# Side-chain swaps in a 65-residue minibinder against a cyclic nucleotide-binding domain

The target is a cyclic nucleotide-binding domain-containing protein; the chain used may be one domain of it.

Target sequence: MLSTIEKALSLKNVELFHEISGEVLAHIATLLEEEFYEKGTYVVNQGDLGRELYIIVTGEVDVVAGGKKVDVMSDGAYFGEMAIIDSQPRSADVIATTNLVVLKMAMEDFHEILTQQEHVAIGVIRVLNRRIRNLNQRLQEFTNQ

Starting binder sequence: LSKKLIDFTEKDVQALARLAAKNPKKKKVFDKALKIFEKELKKVSGEERLKFKQVFFTTMFDVLT

A model of the two together, with the target as the first chain:
Amino acid sequence: MLSTIEKALSLKNVELFHEISGEVLAHIATLLEEEFYEKGTYVVNQGDLGRELYIIVTGEVDVVAGGKKVDVMSDGAYFGEMAIIDSQPRSADVIATTNLVVLKMAMEDFHEILTQQEHVAIGVIRVLNRRIRNLNQRLQEFTNQ
Amino acid sequence: LSKKLIDFTEKDVQALARLAAKNPKKKKVFDKALKIFEKELKKVSGEERLKFKQVFFTTMFDVLT
């Protein structure tokens, strides 16, 4: 079982919680549920209405959309945020490829954090901006053919 | 965010100690602060005990990270 300080350390390394004080991180840490998944477990299923954000403490997952592996994530990565940000179905399967320890945050708690912690909201914007830039770069490469 | 007081435990002390051990100057600060904290904690009771813990643990977290 992770202590509050250990959970706060995991949060400190997540891009979304960059610049958040130890006091706020400790309170956010109290909202997290620790969960263990065995290798091979489907942690989220594409198309499901997900209500939780996941932060990887230890382990690795494959991200599979439409039968294709589109990403690999490990310690300090997070997933499931899109479903709780705009209430959309899970965009991919997320499958444990090792034994996996995660911290889970409920949608309601994440939304409250977004409304109360300006830096978290800014962190979300930064992640989305980076994704948009990456997509635009891929689009330019495609159209330059 | 919740205004609930957090009951930090011995595991949290150990987590801070491991973090402090990575930097000798920070370890010296932490060890001194911990001794003072433990001494002063004995003088505090009830809800004020939880508030005292919260200030110590979150301040040390920020100092050590």
């Amino acid at each position: 079982m992770l202590s509050t300080i250990e959970k706060a350390l995991s949060l400190k390394n997540v891009e979304l919680f960059h610049e958040i004080s130890g006091e706020v991180l400790a309170h956010i840490a109290t909202l997290l549920e620790e969960e263990f998944y065995e290798k091979g477990t489907y942690v989220v299923n594409q198309g499901d209405l997900g209500r939780e954000l996941y932060i990887i403490v230890t382990g690795e997952v494959d991200v599979v959309a439409g039968g294709k592996k589109v990403d690999v994530m490990s310690d300090g990565a997070y997933f499931g945020e899109m479903a709780i940000i705009d209430s959309q179905p899970r965009s991919a399967d997320v499958i444990a490829t090792t034994n996996l320890v995660v911290l889970k945050m409920a949608m309601e708690d994440f939304h409250e954090i977004l409304t109360q912690q300006e830096h978290v909201a800014i962190g979300v914007i930064r992640v989305l901006n980076r994704r948009i830039r990456n997509l635009n770069q891929r689009l330019q490469e495609f159209t330059n053919q | 965010l919740s205004k609930k007081l957090i009951d930090f435990t011995e595991k949290d002390v150990q987590a801070l100690a491991r973090l402090a051990a990575k930097n000798p100057k920070k370890k010296k600060v932490f060890d001194k602060a911990l001794k003072i904290f433990e001494k002063e904690l004995k003088k505090v009771s009830g809800e004020e005990r939880l508030k005292f813990k919260q200030v110590f643990f979150t301040t040390m977290f920020d100092v050590l990270t």

All structures here are computed models, and every effect on binding is an estimate drawn from them that no experiment has yet tested.

## 1. I6Y/K11S

The first mutant carries I6Y in the binder's N-terminal loop and K11S in its first helix, and its predicted binding is weaker than that of the starting design, which remains the best design so far. In the starting design, binder Ile6 rests against target Thr4, Ala26, His27 and Thr30, while the side chain of binder Lys11 hydrogen-bonds to the backbone of target Met1. Tyr6 keeps all of its neighbors except Thr4. Ser11 loses the bond to Met1 and only approaches target Ser3, probably because serine is much shorter than lysine. Elsewhere, binder Lys4 loses a backbone hydrogen bond to target His27, while binder Leu1 gains contact with His27 and binder Thr65 with target Lys12. These gains do not make up the predicted loss, and the two swaps cannot be separated.

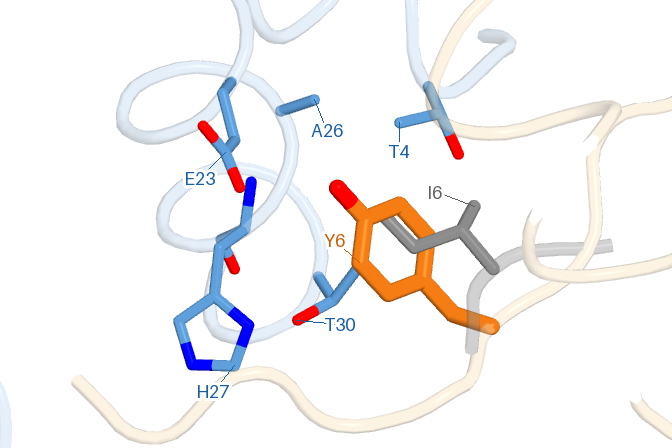
Close-up of I6Y, with the old side chain in gray, the new one in orange and target residues Thr4, Glu23, Ala26, His27 and Thr30 in blue. Only one of the repeated predictions is pictured each time, with dashes for its possible hydrogen bonds; the discussion ignores those that don't recur across predictions.

## 2. F8Y/K11E/L16N/F61L

This mutant combines F8Y in the loop, K11E and L16N in helix 1, and F61L in helix 3. Its predicted binding is much weaker, so the starting design stays in place. There, binder Phe8 touches target Thr4 and Ile5, and binder Leu16 also covers Ile5. Binder Phe61 has the widest reach, lying against target Ile5, Ala8, Leu9, Lys12, Gly22 and Leu25. The model gives no reliable placement for the mutant, so its new contacts cannot be read. A likely contributor is polarity: Asn16 puts an amide where a greasy side chain had met Ile5. How much each of the four swaps matters is unknown.

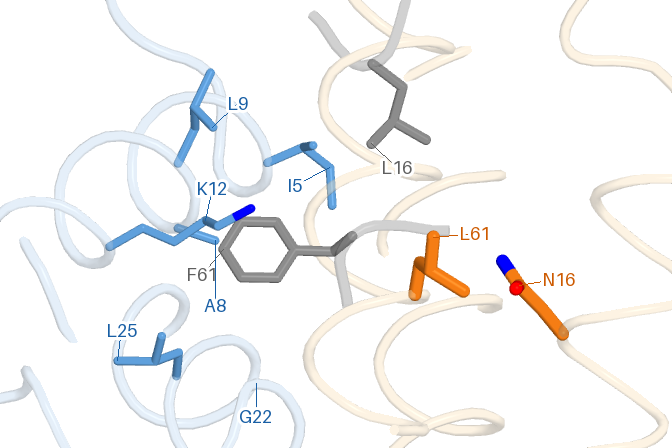
Close-up of F61L and L16N, with target residues Ile5, Ala8, Leu9, Lys12, Gly22 and Leu25.

## 3. L1E/S2R/I6V/F61Y

Three loop swaps, L1E, S2R and I6V, join F61Y in helix 3, and predicted binding falls sharply; the best design so far is unchanged. Binder Leu1 starts out packed against target Ile28 and Gln117, with its backbone hydrogen-bonded to target Glu112 and Gln116. Binder Ser2 merely comes near target His27, and Ile6 and Phe61 hold the contacts already described. With this mutant, too, the modeled pose is too uncertain to show what replaces them. Charge offers one plausible reason: Glu1 brings a negative side chain to a spot beside the target's own Glu112. Tyr61 retains an aromatic ring but adds a hydroxyl, and its share of the loss remains open.

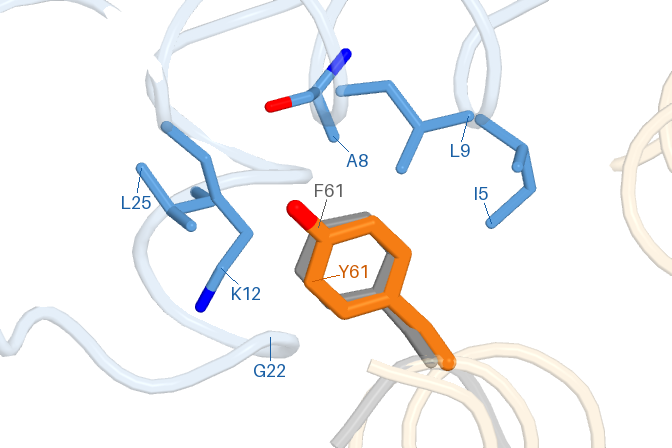
Close-up of F61Y, with target residues Ile5, Ala8, Leu9, Lys12, Gly22 and Leu25.

## 4. K4R/F8R/K11D/L19I

Here K4R and F8R change the loop while K11D and L19I change helix 1. Much weaker binding is predicted, and nothing is carried forward. Before the swaps, the backbone of binder Lys4 bonds to target His27, Phe8 sits on target Thr4 and Ile5, Lys11 bonds to the backbone of Met1, and binder Leu19 packs against target Leu9. None of these can be traced in the mutant, whose position on the target is unresolved. The most plausible problem is Arg8, which offers a charged side chain to target Ile5 in place of an aromatic one. K4R keeps the positive charge and L19I stays greasy, but neither is tested alone.

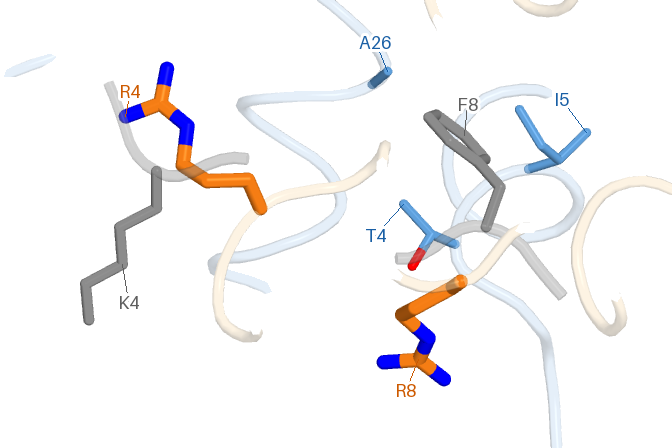
Close-up of F8R and K4R, with target residues Thr4, Ile5 and Ala26.

## 5. V13L/Q54E

The pair V13L in helix 1 and Q54E in helix 3 gives stronger predicted binding, and both swaps are carried forward in a new best design so far. Neither Val13 nor Leu13 has a steady contact with the target. Binder Gln54 only comes close to target Glu23 and His27, whereas Glu54 hydrogen-bonds to His27. It also lies near Glu23, a pairing of like charges that should cost something. The bond to His27 may outweigh that cost, though V13L could contribute in ways the contacts do not show. The improvement comes despite the loss of Lys4's backbone bond to His27 and of Ile6's contact with Thr4.

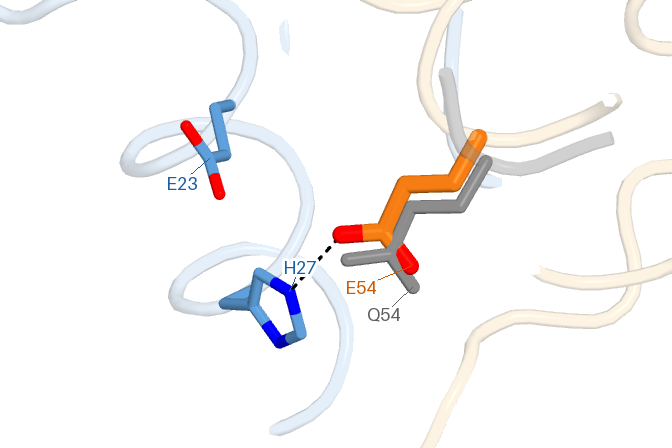
Close-up of Q54E, with target residues Glu23 and His27.

## 6. S2Y/F61D

With S2Y in the loop and F61D in helix 3, predicted binding is much weaker than in the best design so far, which is kept. In that design the backbone of binder Ser2 hydrogen-bonds to target His27, and Phe61 still spans the patch from Ile5 to Leu25. No dependable pose emerges for the mutant, so the fate of either contact is unclear. Asp61 is the likelier source of trouble, since it is small and negatively charged where a large aromatic side chain had covered greasy target residues. The effect of Tyr2 cannot be judged separately.

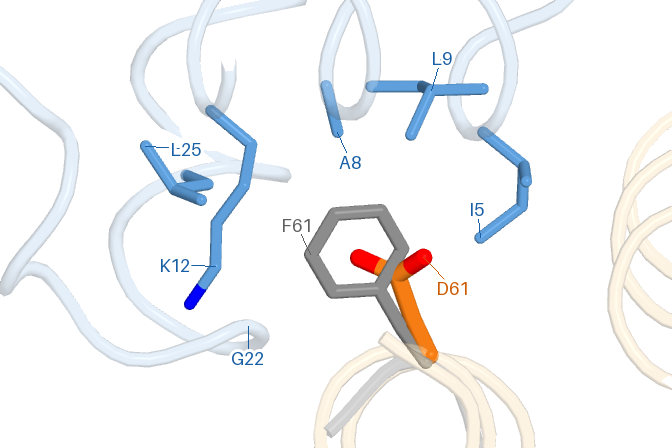
Close-up of F61D, the mutant laid onto the earlier design's pose, with target residues Ile5, Ala8, Leu9, Lys12, Gly22 and Leu25.

## 7. L1E/K11I/E54Y/F57L

This mutant brings together L1E, K11I, E54Y and F57L, the last two in helix 3. Predicted binding drops by a large margin, leaving the best design so far as it was. The contacts can be followed this time. Glu1 loses Leu1's packing on target Ile28 and Gln117 and its backbone bond to Gln116. Ile11 touches target Ser3 but gives up the bond to Met1's backbone. Tyr54 does rather well, bonding to both Glu23 and His27 and lying against Glu23. Binder Phe57 had packed on target Ile5, and Leu57 hardly reaches it, perhaps because it is smaller. Binder Thr58 also loses its contact with Gly22. Good local contacts at position 54 evidently do not rescue the whole.

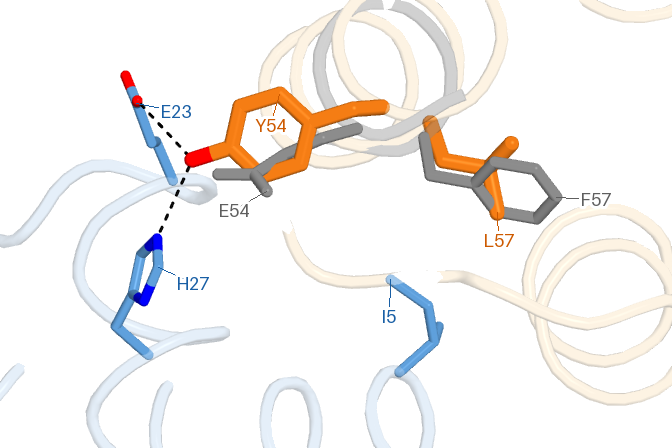
Close-up of E54Y and F57L, with target residues Ile5, Glu23 and His27.

## 8. L1E/D12N/L16R/F61I

L1E returns, now with D12N and L16R in helix 1 and F61I in helix 3. The prediction is again much weaker binding, and the best design so far holds. Its binder Asp12 is busy: the side chain hydrogen-bonds to target Ser3 and to the backbone of Thr4 and Ile5, and also packs on Ile5. Leu16 lies against Ile5 as well. The mutant has no trustworthy placement from which to read replacements. One reasonable inference is that Arg16 sets a charge against the greasy Ile5. Asn12 removes a negative charge and Ile61 an aromatic ring, so several causes remain possible.

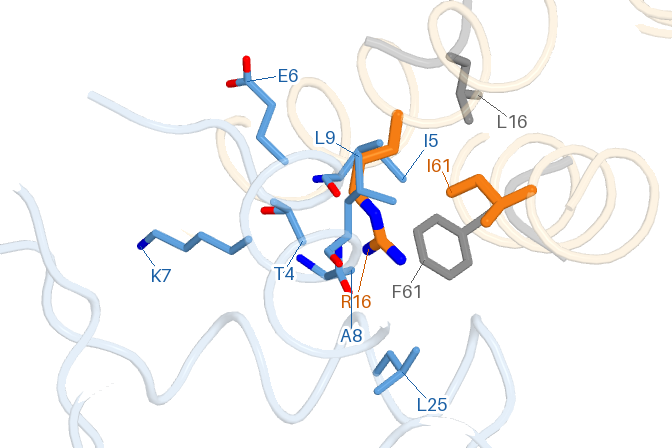
Close-up of F61I and L16R, the mutant laid onto the earlier design's pose, with target residues Thr4, Ile5, Glu6, Lys7, Ala8, Leu9 and Leu25.

## 9. L1M/S2K/E54S/F61L

L1M and S2K alter the loop, E54S and F61L helix 3. Predicted binding is weaker, and the best design so far carries on unchanged. Met1 of the binder keeps the backbone bond to target Gln116 and packs on His27 and Gln116, so this swap preserves much of the local contact. Lys2 loses the backbone bond to His27, and Ser54 has no steady partner where Glu54 had bonded to His27. Leu61 touches only target Leu9 and Gly22, far fewer residues than Phe61 covers. The smaller, non-aromatic side chain probably explains that shrinkage, though not necessarily the whole loss.

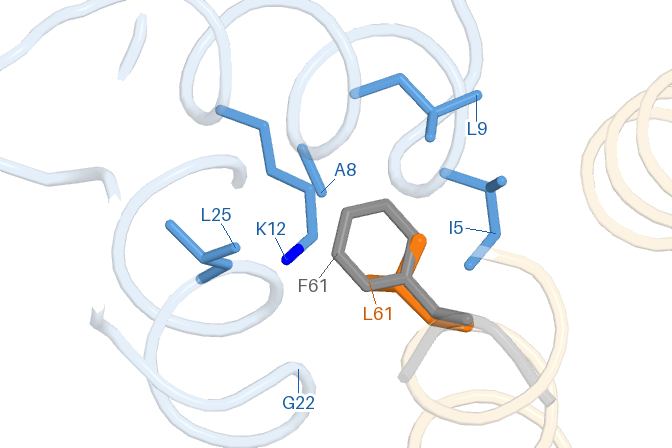
Close-up of F61L, with target residues Ile5, Ala8, Leu9, Lys12, Gly22 and Leu25.

## 10. L1Q/F8I/L19F/F57T

Four swaps, L1Q, F8I, L19F and F57T, give a mutant with much weaker predicted binding; none is retained. Gln1 and Ile8 both end up without steady target contacts. In the best design so far, Leu1 holds Ile28 and Gln117, and Phe8 touches Thr4, Ile5 and Ala26. By contrast, Phe19 still packs on target Leu9 and Thr57 still meets Ile5. The unchanged Phe61 loses Ile5, while binder Asp62 gains target Ser21 and Thr65 gains Lys12. Ile8 is greasy but lacks the aromatic ring, which may be why the loop's hold on the target is lost.

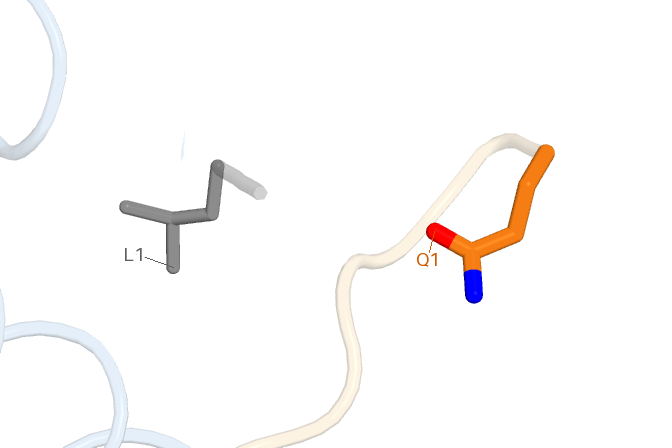
Close-up of L1Q, the old binder laid onto the new pose, with no target residue close enough to be drawn.

## 11. E54R/F61Y

Both swaps, E54R and F61Y, lie in helix 3, and together they make predicted binding much weaker. The best design so far therefore keeps Glu54, with its bond to target His27, and Phe61, with its broad greasy contact. The mutant's pose is not resolved well enough to compare. Arg54 would bring a charge opposite to that of target Glu23, yet this does not deliver a better prediction. Tyr61 may be poorly suited because its hydroxyl adds polarity among target residues such as Ile5, Leu9 and Leu25.

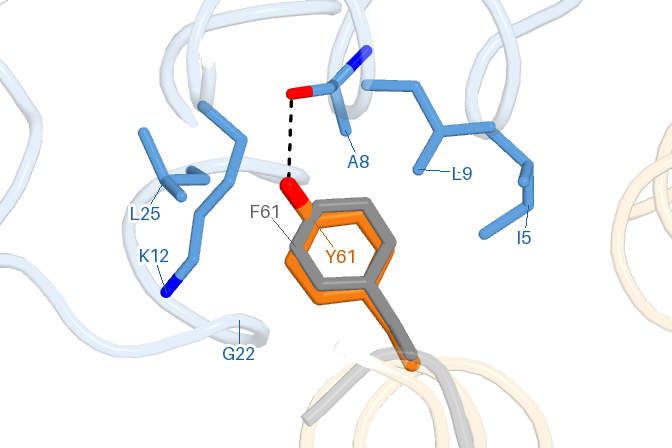
Close-up of F61Y, with target residues Ile5, Ala8, Leu9, Lys12, Gly22 and Leu25.

## 12. K4H/F8L/A15N/L19W

This mutant has K4H and F8L in the loop plus A15N and L19W in helix 1, and its predicted binding is far weaker, so the best design so far stands. Lys4 is only near His27 by now, and seems to have little to lose. Phe8 packs on Thr4, Ile5 and Ala26, binder Ala15 on Ile5, and Leu19 on Leu9. What becomes of them is uncertain, as the model finds no firm position for the mutant. Asn15 is larger and more polar than alanine, a plausible mismatch for Ile5, but Leu8 and Trp19 change at the same time.

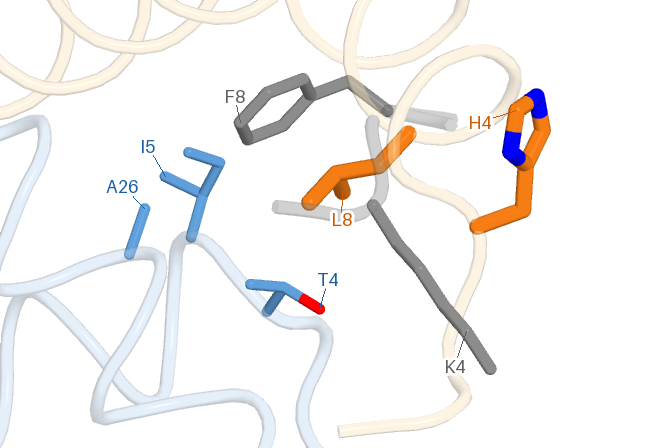
Close-up of F8L and K4H, with target residues Thr4, Ile5 and Ala26.

## 13. D12L/F61V

D12L in helix 1 and F61V in helix 3 lead to much weaker predicted binding, with no change to the best design so far. Leu12 cannot make the side-chain hydrogen bonds that Asp12 forms with Ser3 and with the backbone of Thr4 and Ile5; that loss of polarity is a likely part of the result. Val61 is also much smaller than the phenylalanine it replaces. Since the mutant lacks a reliable pose, the contacts do not show which swap matters more.

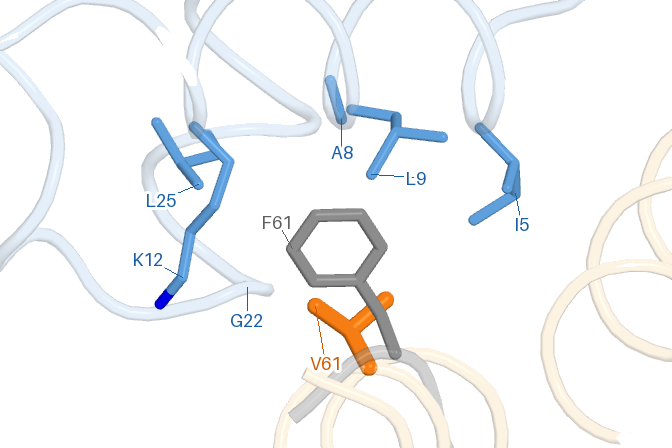
Close-up of F61V, the mutant laid onto the earlier design's pose, with target residues Ile5, Ala8, Leu9, Lys12, Gly22 and Leu25.

## 14. K4E/A33K/V55D/V63I

K4E in the loop, A33K in helix 2, and V55D and V63I in helix 3 are made together. Predicted binding is stronger, and all four swaps pass into a new best design so far. The contacts say little about why. Glu4, like Lys4, only comes near target His27, and positions 33, 55 and 63 have no steady target contact before or after. The one recorded gain is at unchanged Leu1, whose backbone again bonds to Glu112 as well as Gln116. No single swap can be credited.

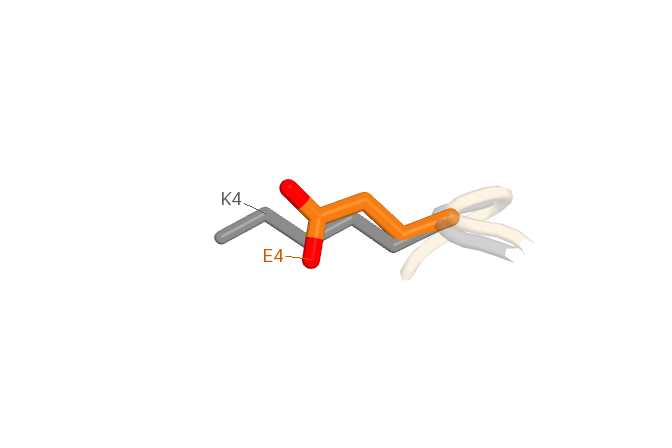
Close-up of K4E, with no target residue close enough to be drawn.

## 15. F8E/F57W

F8E in the loop and F57W in helix 3 produce a mutant whose predicted binding is much weaker, and the best design so far remains. Phe8 had packed on Thr4, Ile5 and Ala26, and Phe57 on Ile5; the mutant's own contacts are not modeled with confidence. Glu8 probably suits the site badly, because it sets a negative charge against greasy Ile5 and Ala26. Trp57 stays aromatic but is bulkier, and its effect is not isolated.

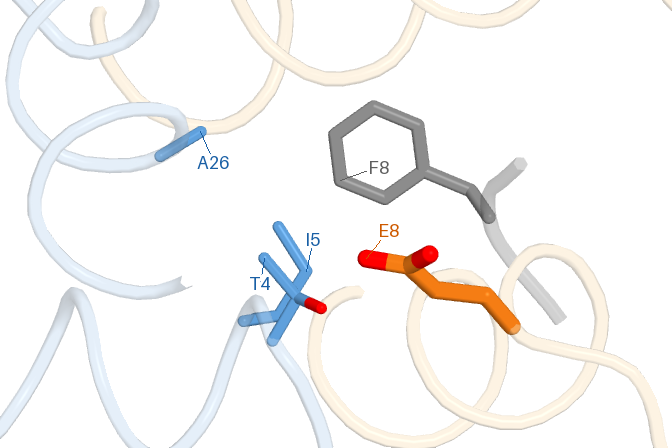
Close-up of F8E, the mutant laid onto the earlier design's pose, with target residues Thr4, Ile5 and Ala26.

## 16. L1K/D62Q

L1K at the start of the loop and D62Q near the end of helix 3 yield weaker predicted binding, so neither is kept. Lys1 loses the packing on Ile28 and the backbone bonds to Glu112 and Gln116, perhaps because its charged end suits that greasy contact poorly. Gln62 still hydrogen-bonds to the backbone of target Gly22, as Asp62 does. Other losses are Ser2's backbone bond to His27, Phe57's contact with Ile5 and Thr58's with Gly22; Thr65 gains Lys12.

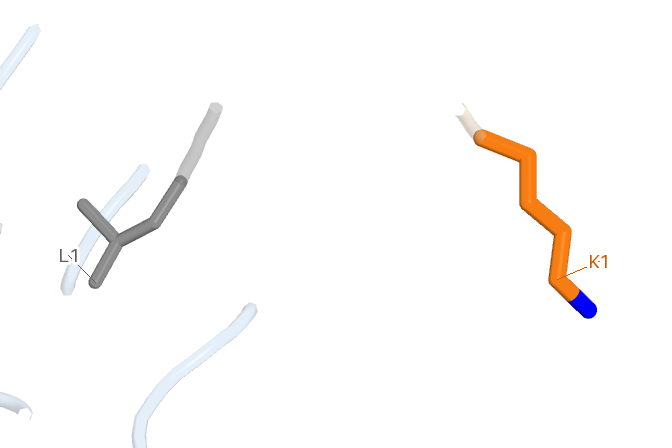
Close-up of L1K, the old binder laid onto the new pose, with no target residue close enough to be drawn.

## The final design

The overall best is the mutant from section 14, which differs from the start by K4E/V13L/A33K/Q54E/V55D/V63I. Its predicted binding is far stronger than the starting design's, and its modeled interface is confident.

Final binder sequence: LSKELIDFTEKDLQALARLAAKNPKKKKVFDKKLKIFEKELKKVSGEERLKFKEDFFTTMFDILT

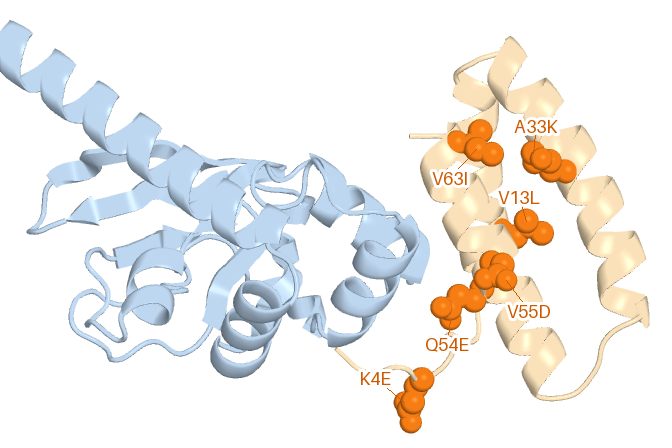
The whole final complex, with the target in pale blue, the binder in pale orange and the side chains that differ from the start as orange spheres.

## What this target wants from a binder

The predictions favor a large aromatic side chain at binder position 61, over target Ile5, Ala8, Leu9, Lys12, Gly22 and Leu25. Every mutant with Leu, Ile, Val, Tyr or Asp there is predicted to bind less well, though always alongside other swaps. Phe8 and Phe57 follow the same pattern around Ile5: every replacement tried comes with a large predicted loss, but never alone. Leu16, Ala15 and Leu19 complete the greasy face, and polar or charged side chains at 15 and 16 appear only in much weaker mutants.

At the loop's start, Leu1 is best kept greasy. Glu, Gln and Lys lose its contacts wherever these can be read, while Met retains many of them within a weaker mutant. Polar side chains earn their place where they have partners: Asp12 with Ser3 and the backbone of Thr4 and Ile5, Lys11 with the backbone of Met1, and Asp62 with the backbone of Gly22, a bond Gln62 can also make. Binder Arg18, never changed, forms a salt bridge with target Glu6. Glu at position 54 suits His27 despite nearby Glu23, and Tyr, Ser and Arg there occur only in weaker mutants.

The predictions therefore favor leaving the contact residues alone, avoiding charge against Ile5 and its greasy neighbors, and exploring positions away from the target. Both improvements include such swaps, although the contacts do not reveal how they help.